User: The target is the ribonuclease P/MRP subunit POP5 from Apiospora: MVRIKERYLLVNILYPSEIGLKPGVPDVVVINQPTTDKLKPQALLNGIRAEVAHTFGDFGSGALEGGGLQVKYLSTATSTFILRITRAQYRMLWTALTFMDHVPVRDGKPCTFRVVHVSGTIRKVEEAAIRHARDLMFAVKDQAGEKEKATLEAMFGQAKRTRQAAAMPAPLNVDDDSGDEDMVDISDD

The starting nanobody is: QVQLVESGGGLVQPRGSLRLSCAASGFTFSDYLMSWYRQAPGKEREMVSTIADVAGYTNYSDSVKGRFTISRDNAKNTVYLHMNSLKPEDTAVYYCNAKYKRLDPWGQGTQVTVSS

Computed backbone of the complex, before any changes:
Amino acid sequence: MVRIKERYLLVNILYPSEIGLKPGVPDVVVINQPTTDKLKPQALLNGIRAEVAHTFGDFGSGALEGGGLQVKYLSTATSTFILRITRAQYRMLWTALTFMDHVPVRDGKPCTFRVVHVSGTIRKVEEAAIRHARDLMFAVKDQAGEKEKATLEAMFGQAKRTRQAAAMPAPLNVDDDSGDEDMVDISDD
Amino acid sequence: QVQLVESGGGLVQPRGSLRLSCAASGFTFSDYLMSWYRQAPGKEREMVSTIADVAGYTNYSDSVKGRFTISRDNAKNTVYLHMNSLKPEDTAVYYCNAKYKRLDPWGQGTQVTVSS
């Protein structure tokens, strides 16, 4: 009997189309704003299933069901969730998430789902979530200084927005999936 | 507006090989999930193979695994289907499909005939 390996995906919900719409609020706060509390785990699952059915048809719907998709964590306050699925199906799931363009609730806002980290253990994804929260806090500080800096640069000639925060289809810190034993699994799965 | 043009179909002997191409005219080809479907006479259209760059995703239907290989060349806006060990049951019209968000264009198809 072959042991089925799982993958955990850390996913951020981002709002890049809202950059610049909230005066006095740093862009990093706007893009990472809370999502609606109407987004429950079942609504998220239903939205993902609908996207897989649309994008991959009956083949994908069957593969997703066999993959055991679960929501392991959802925080609307931090616009972050963790999904569990089999190793065989996580790339299909990742592709579907990238194609979703609205929060999957009635009248859901336009958004982008960014897979930030993929791991064979939930512990590594939790560590990545903590690291991302810390990095977001530093970016909020830097963007406040960066807004002051951008104001000075506009007076003297140049401002630049980071394109990676606004339109990134791929996660920044993805464990390589080419070696299933390459995750730093502390052999406790 | 993405337009898809398939080419490379034709008549081939059993156990032969063929390469289909699907050229896309679109600005951000690398964002699209590219698929090959086929439809034999009197049958429903079925997925053959799918490729997406964003997650390094590829997949194949069970009937073609090990015989067909999908690839893409983003510089040429082209997806390929390399078909080896062809069988008469592979005879069909092969269609290229692209998906990105709500966009779902289709090509007009190219005929592949594997004669016995």

Where do they meet?

Model: On a largely helical target surface, where Phe56, Phe59 and Phe99 lie alongside Thr55, Arg91, Met92, Trp94 and Thr98. Structures and binding outcomes alike are computed, not measured. Numbering is sequential along each chain, and all swaps are in the binder.

User: Do tyrosine in place of Asn59 and asparagine in place of Asp104 raise predicted binding?

Model: They don't; it is about flat. In CDR2, tyrosine meets target Phe59 as asparagine does, while position 104 in CDR3 has no lasting contact. Binder Lys99 gains a hydrogen bond to the backbone of target Thr55, without evident benefit.

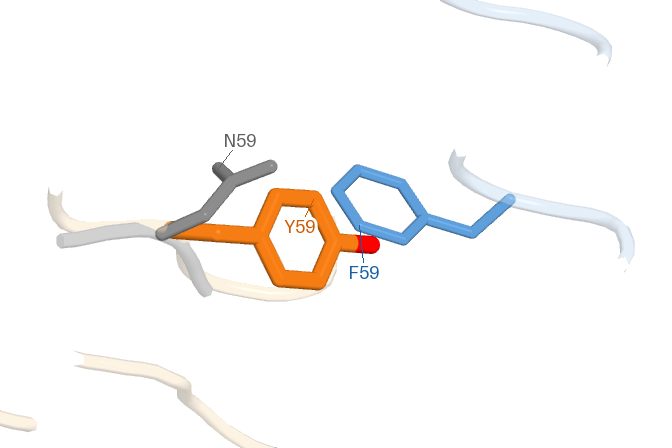
Tyrosine in place of Asn59 by target Phe59, with the old side chain gray, the new orange and the target blue. The close-ups each come from a single predicted structure, whose polar contacts are dashed; the description keeps to bonds found in a majority of the models.

User: Characterise the outcome of arginine in place of Asn59 with lysine in place of Arg102.

Model: Impaired predicted binding, with no reliable pose. Arg102 in CDR3 only grazes target Asp101, so the likelier cause is a long, positive side chain replacing asparagine against target Phe59.

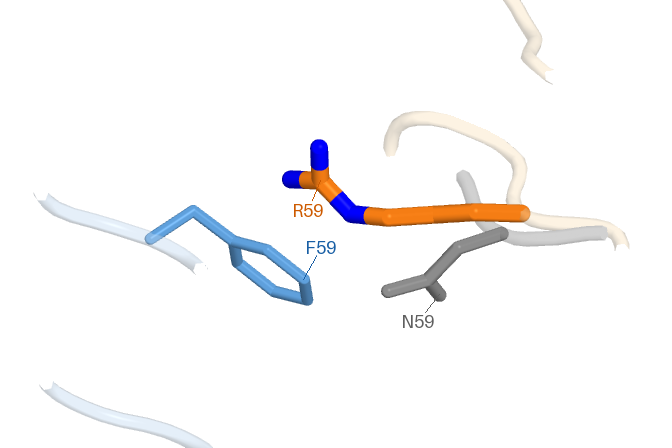
Arginine in place of Asn59, with target Phe59.

User: Is the mutant with asparagine in place of Gly56 and leucine in place of Tyr57 a predicted improvement?

Model: Yes, and it becomes the parent sequence. In CDR2, leucine keeps tyrosine's contacts with target Phe56, Arg91 and Met92 and adds Thr95, while position 56 still only brushes target Arg91. Leucine may fit this largely nonpolar patch better, though either swap could contribute.

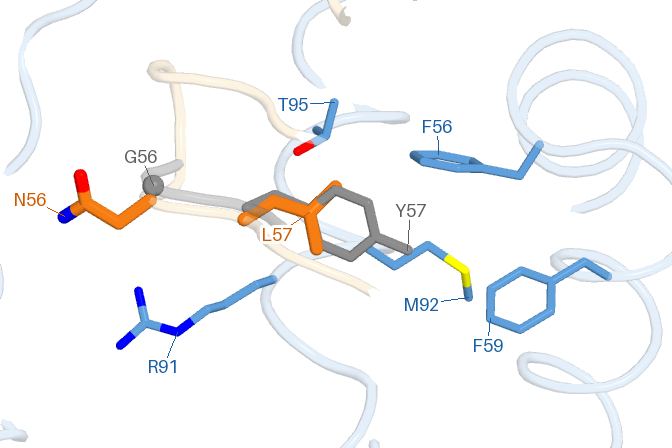
Leucine in place of Tyr57 and asparagine in place of Gly56, with target Phe56, Arg91, Met92 and Thr95.

User: Consider asparagine in place of Val54 and methionine in place of Leu57. Do they raise, lower or preserve predicted binding?

Model: They lower it sharply, leaving the pose uncertain. Val54 in CDR2 rests against target Thr95 and Thr98. A polar amide may suit that spot poorly, and methionine may disturb leucine's fit nearby.

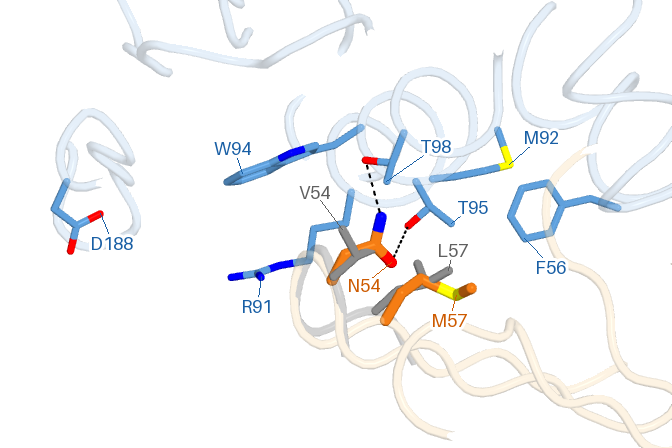
Asparagine in place of Val54 and methionine in place of Leu57, with target Phe56, Arg91, Thr95 and Thr98.

User: With lysine in place of Leu33 and arginine in place of Asn59, is predicted binding stronger or weaker?

Model: Much weaker, with no dependable pose. Leu33 in CDR1 touches target Phe56 and Phe99, and Asn59 touches target Phe59. Burying two charges against these rings is probably costly.

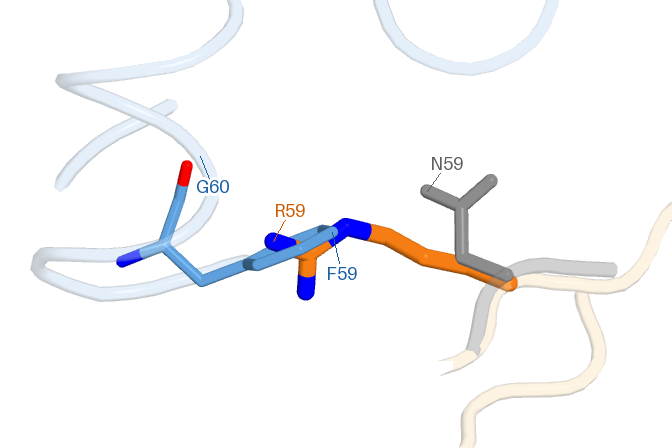
Arginine in place of Asn59, laid onto the parent's pose, with target Phe59 and Gly60.

User: Is predicted binding preserved, improved or reduced with valine in place of Asp31 and lysine in place of Arg102?

Model: Preserved. Both positions are peripheral: 31 in CDR1 still skims target Phe99, and lysine retains one of arginine's faint contacts, with target Asp101. Binder Val54 adds target Trp94 to little effect.

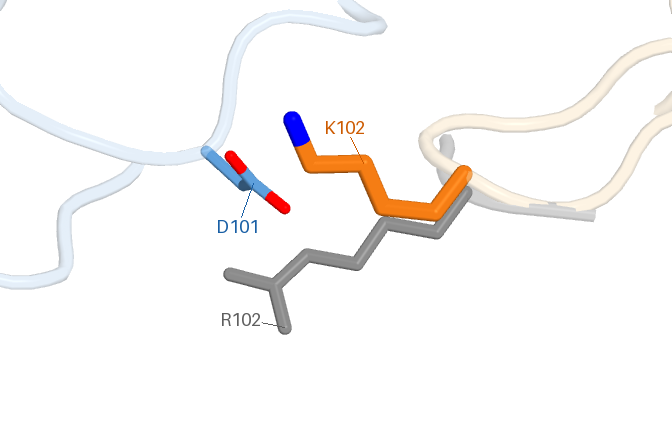
Lysine in place of Arg102 by target Asp101, with the old binder laid onto the new pose.

User: Do methionine in place of Leu33 and glutamine in place of Asn56 raise predicted binding?

Model: They don't; it stays about level. Methionine, flexible and nonpolar, keeps target Phe56 and Phe99 and also reaches Thr55. Glutamine, like asparagine, hardly meets target Arg91.

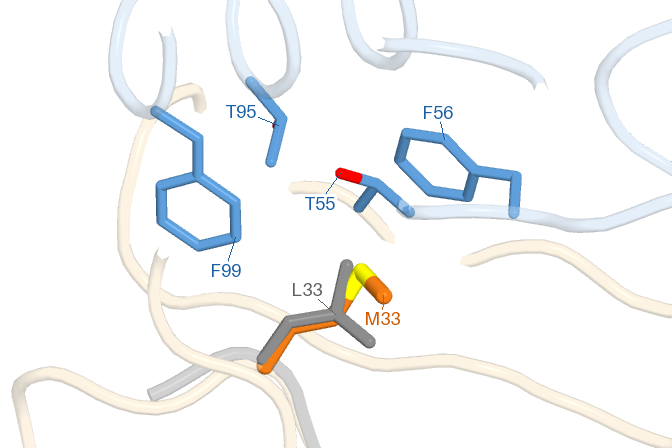
Methionine in place of Leu33, with target Thr55, Phe56, Thr95 and Phe99.

User: How do leucine in place of Asp31 and arginine in place of Leu103 fare?

Model: Predicted binding improves, making this the parent sequence. The contacts don't explain why: position 31 still just grazes target Phe99, and 103 in CDR3 has no steady partner before or after.

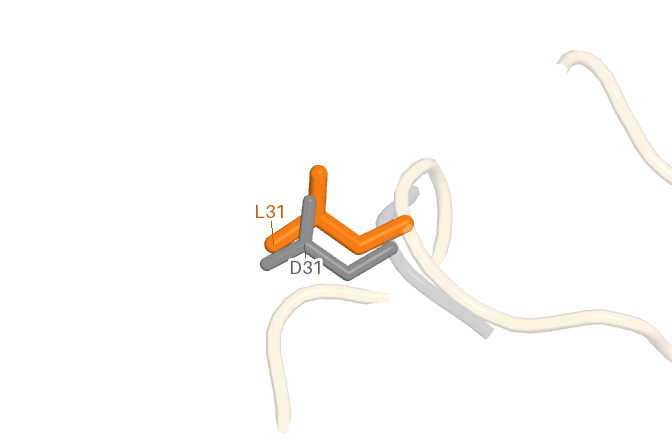
Leucine in place of Asp31, with no target residue close enough to draw.

User: Are proline in place of Leu31 and tyrosine in place of Leu33 a predicted improvement?

Model: No, a large step backward, without a trustworthy pose. Tyrosine may crowd target Phe56 and Phe99 where leucine fits, or proline may distort CDR1.

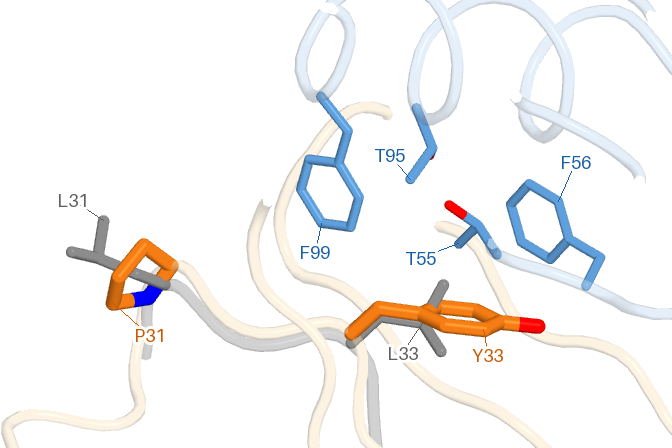
Tyrosine in place of Leu33 and proline in place of Leu31, with target Thr55, Phe56, Thr95 and Phe99.

User: Consider aspartate in place of Ala55 and arginine in place of Lys99. What happens to predicted binding?

Model: It drops steeply, and the pose is unresolved. Ala55 in CDR2 nestles against target Arg91 and Trp94, with a backbone hydrogen bond to that arginine, so there may be little room for a carboxylate. Arginine could also upset the CDR3 lysine's contact with target Thr55.

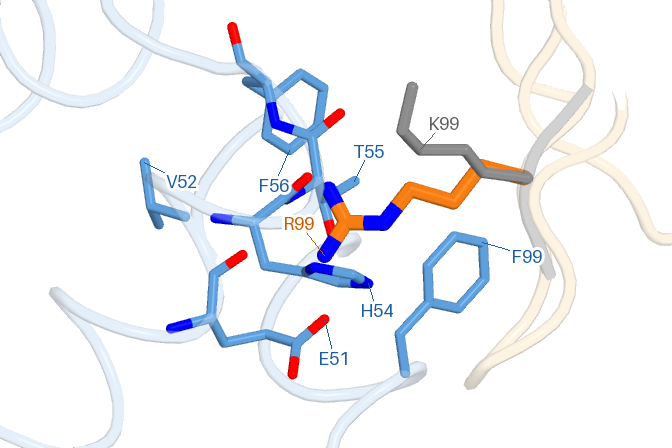
Arginine in place of Lys99, laid onto the parent's pose, with target His54, Thr55, Phe56 and Phe99.

User: With tyrosine in place of Leu31 and methionine in place of Leu57, is predicted binding stronger or weaker?

Model: Weaker. Tyrosine stays at the fringe of target Phe99, while methionine loses target Met92, suggesting a poorer fit than leucine's. Binder Lys101 also leaves target Phe99, although framework Met47 gains target Phe56.

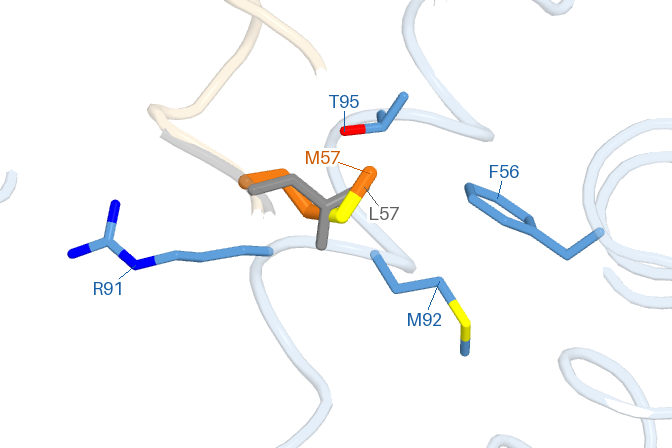
Methionine in place of Leu57, with target Phe56, Arg91, Met92 and Thr95.

User: Is predicted binding preserved, improved or reduced with phenylalanine in place of Leu33 and tyrosine in place of Ala55?

Model: Greatly reduced, with no convincing pose. Both add rings where smaller side chains already touch the target, at its Phe56 and Phe99 and its Arg91 and Trp94, so crowding is plausible.

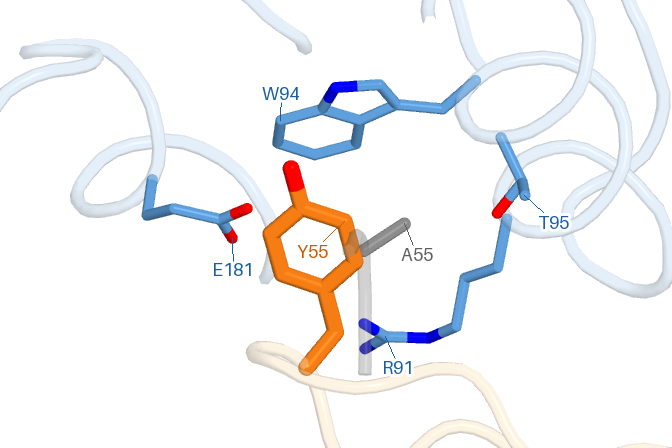
Tyrosine in place of Ala55, laid onto the parent's pose, with target Arg91, Trp94 and Thr95.

User: Do aspartate in place of Leu33 and serine in place of Asn56 raise predicted binding?

Model: They don't; it falls heavily and the pose is uncertain. Asn56 scarcely touches target Arg91, so I suspect the charge replacing leucine against target Phe56 and Phe99.

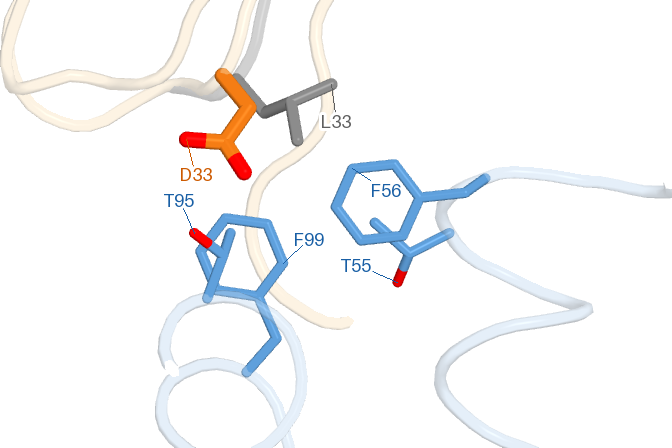
Aspartate in place of Leu33, laid onto the parent's pose, with target Thr55, Phe56, Thr95 and Phe99.

User: Characterise the outcome of aspartate in place of Asn59 with lysine in place of Arg102.

Model: Improved predicted binding, and this becomes the parent sequence. Aspartate stays against target Phe59, and binder Met47 gains target Phe56. Lysine gives up the salt bridge that Arg102 makes to target Asp101 in the preceding parent. Since the same lysine swap accompanies flat and worse outcomes earlier, aspartate is the likelier contributor, though the contacts don't show why.

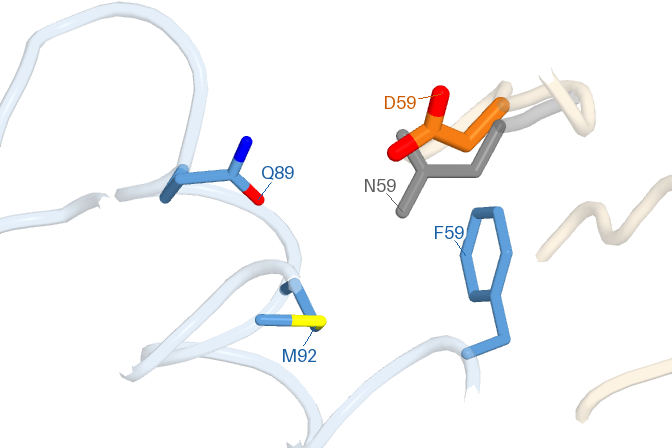
Aspartate in place of Asn59, with target Phe59, Gln89 and Met92.

User: Are threonine in place of Leu57 and glycine in place of Tyr100 a predicted improvement?

Model: No, a major setback, with no reliable pose. Threonine offers less nonpolar surface to target Phe56, Arg91 and Met92, and glycine removes the CDR3 ring that lies against target Phe99. Either loss could matter.

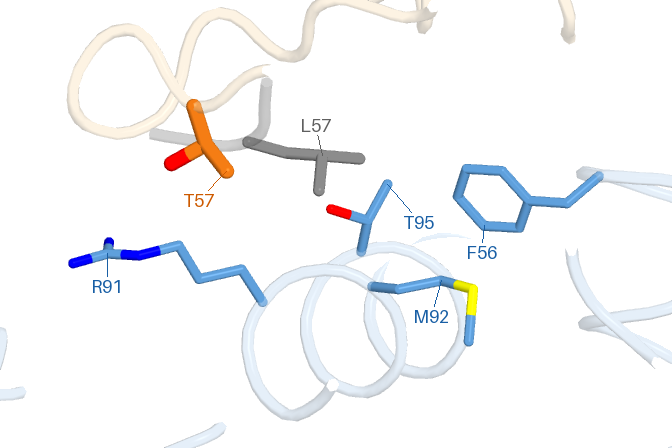
Threonine in place of Leu57, laid onto the parent's pose, with target Phe56, Arg91, Met92 and Thr95.

User: Consider leucine in place of Asp59 and isoleucine in place of Tyr100. Which way does predicted binding move?

Model: Down. Leucine touches target Phe56 as well as Phe59, and binder Leu57 picks up target Thr95. However, binder Met47 loses target Phe56, and both position 100 and binder Lys101 lose target Phe99. Those losses seem to outweigh the gains.

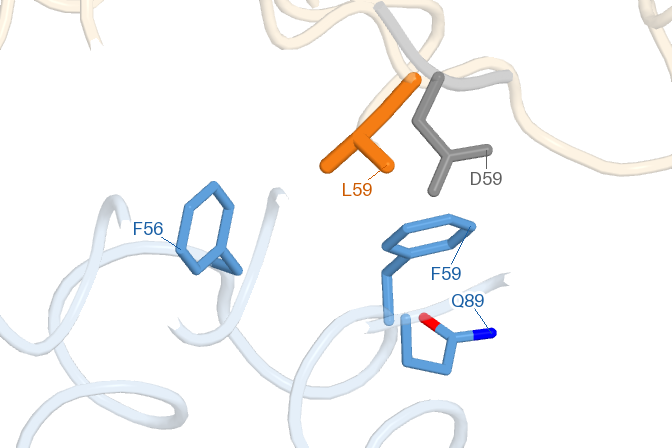
Leucine in place of Asp59, with target Phe56, Phe59 and Gln89.

User: With isoleucine in place of Leu31 and aspartate in place of Lys99, is predicted binding stronger or weaker?

Model: Far weaker, with no settled pose. The swap at peripheral position 31 is conservative, so suspicion falls on aspartate, which reverses the charge and lacks the long chain that lysine lays against target Thr55.

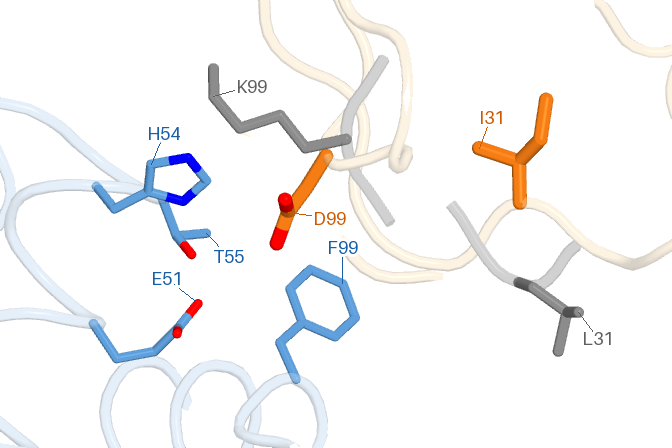
Aspartate in place of Lys99 and isoleucine in place of Leu31, laid onto the parent's pose, with target Glu51, His54, Thr55 and Phe99.

User: Is predicted binding preserved, improved or reduced with threonine in place of Leu33 and aspartate in place of Ala55?

Model: Severely reduced, with the pose in doubt. Threonine may be too short and polar for target Phe56 and Phe99, and aspartate may again crowd target Arg91 and Trp94.

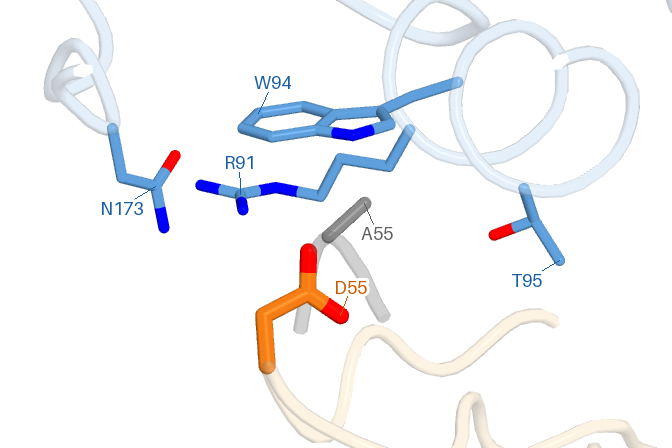
Aspartate in place of Ala55, laid onto the parent's pose, with target Arg91, Trp94 and Thr95.

User: Which design is best overall?

Model: The one carrying Leu31, Asn56, Leu57, Asp59, Lys102 and Arg103. It has a confidently modelled interface and is predicted to bind far better than the start: QVQLVESGGGLVQPRGSLRLSCAASGFTFSLYLMSWYRQAPGKEREMVSTIADVANLTDYSDSVKGRFTISRDNAKNTVYLHMNSLKPEDTAVYYCNAKYKKRDPWGQGTQVTVSS

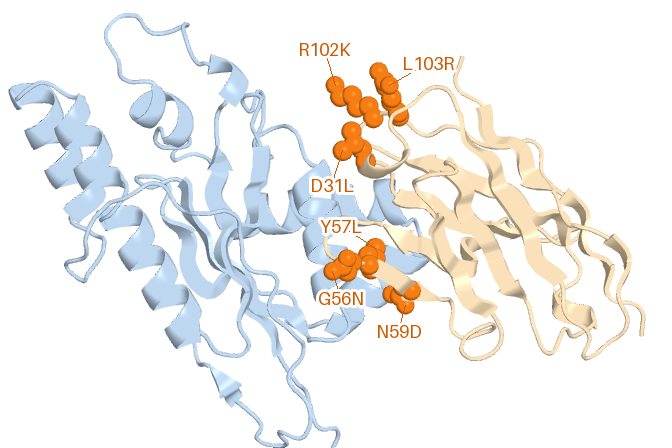
The final complex, with the target pale blue, the binder pale orange and side chains that differ from the start as orange spheres.

User: What does this target want from a binder?

Model: The predictions favor close nonpolar contact with its three phenylalanines. Binder position 33 suits leucine or methionine against target Phe56 and Phe99, and 57 suits leucine against target Phe56, Arg91 and Met92. Binder Met47 and Thr50 also cover target Phe56.

They favor keeping a small Ala55 by target Arg91 and Trp94, Val54 by target Thr95 and Thr98, Lys99 on target Thr55, and Tyr100 and Lys101 on target Phe99. At binder position 59, aspartate appears in the best design, while the tyrosine mutant is neutral.

Avoid charged, aromatic or short polar side chains at 33, larger ones at 55, methionine or threonine at 57, arginine at 59, and arginine or aspartate at 99. Every mutant carries two swaps, so these single-position preferences remain inferences.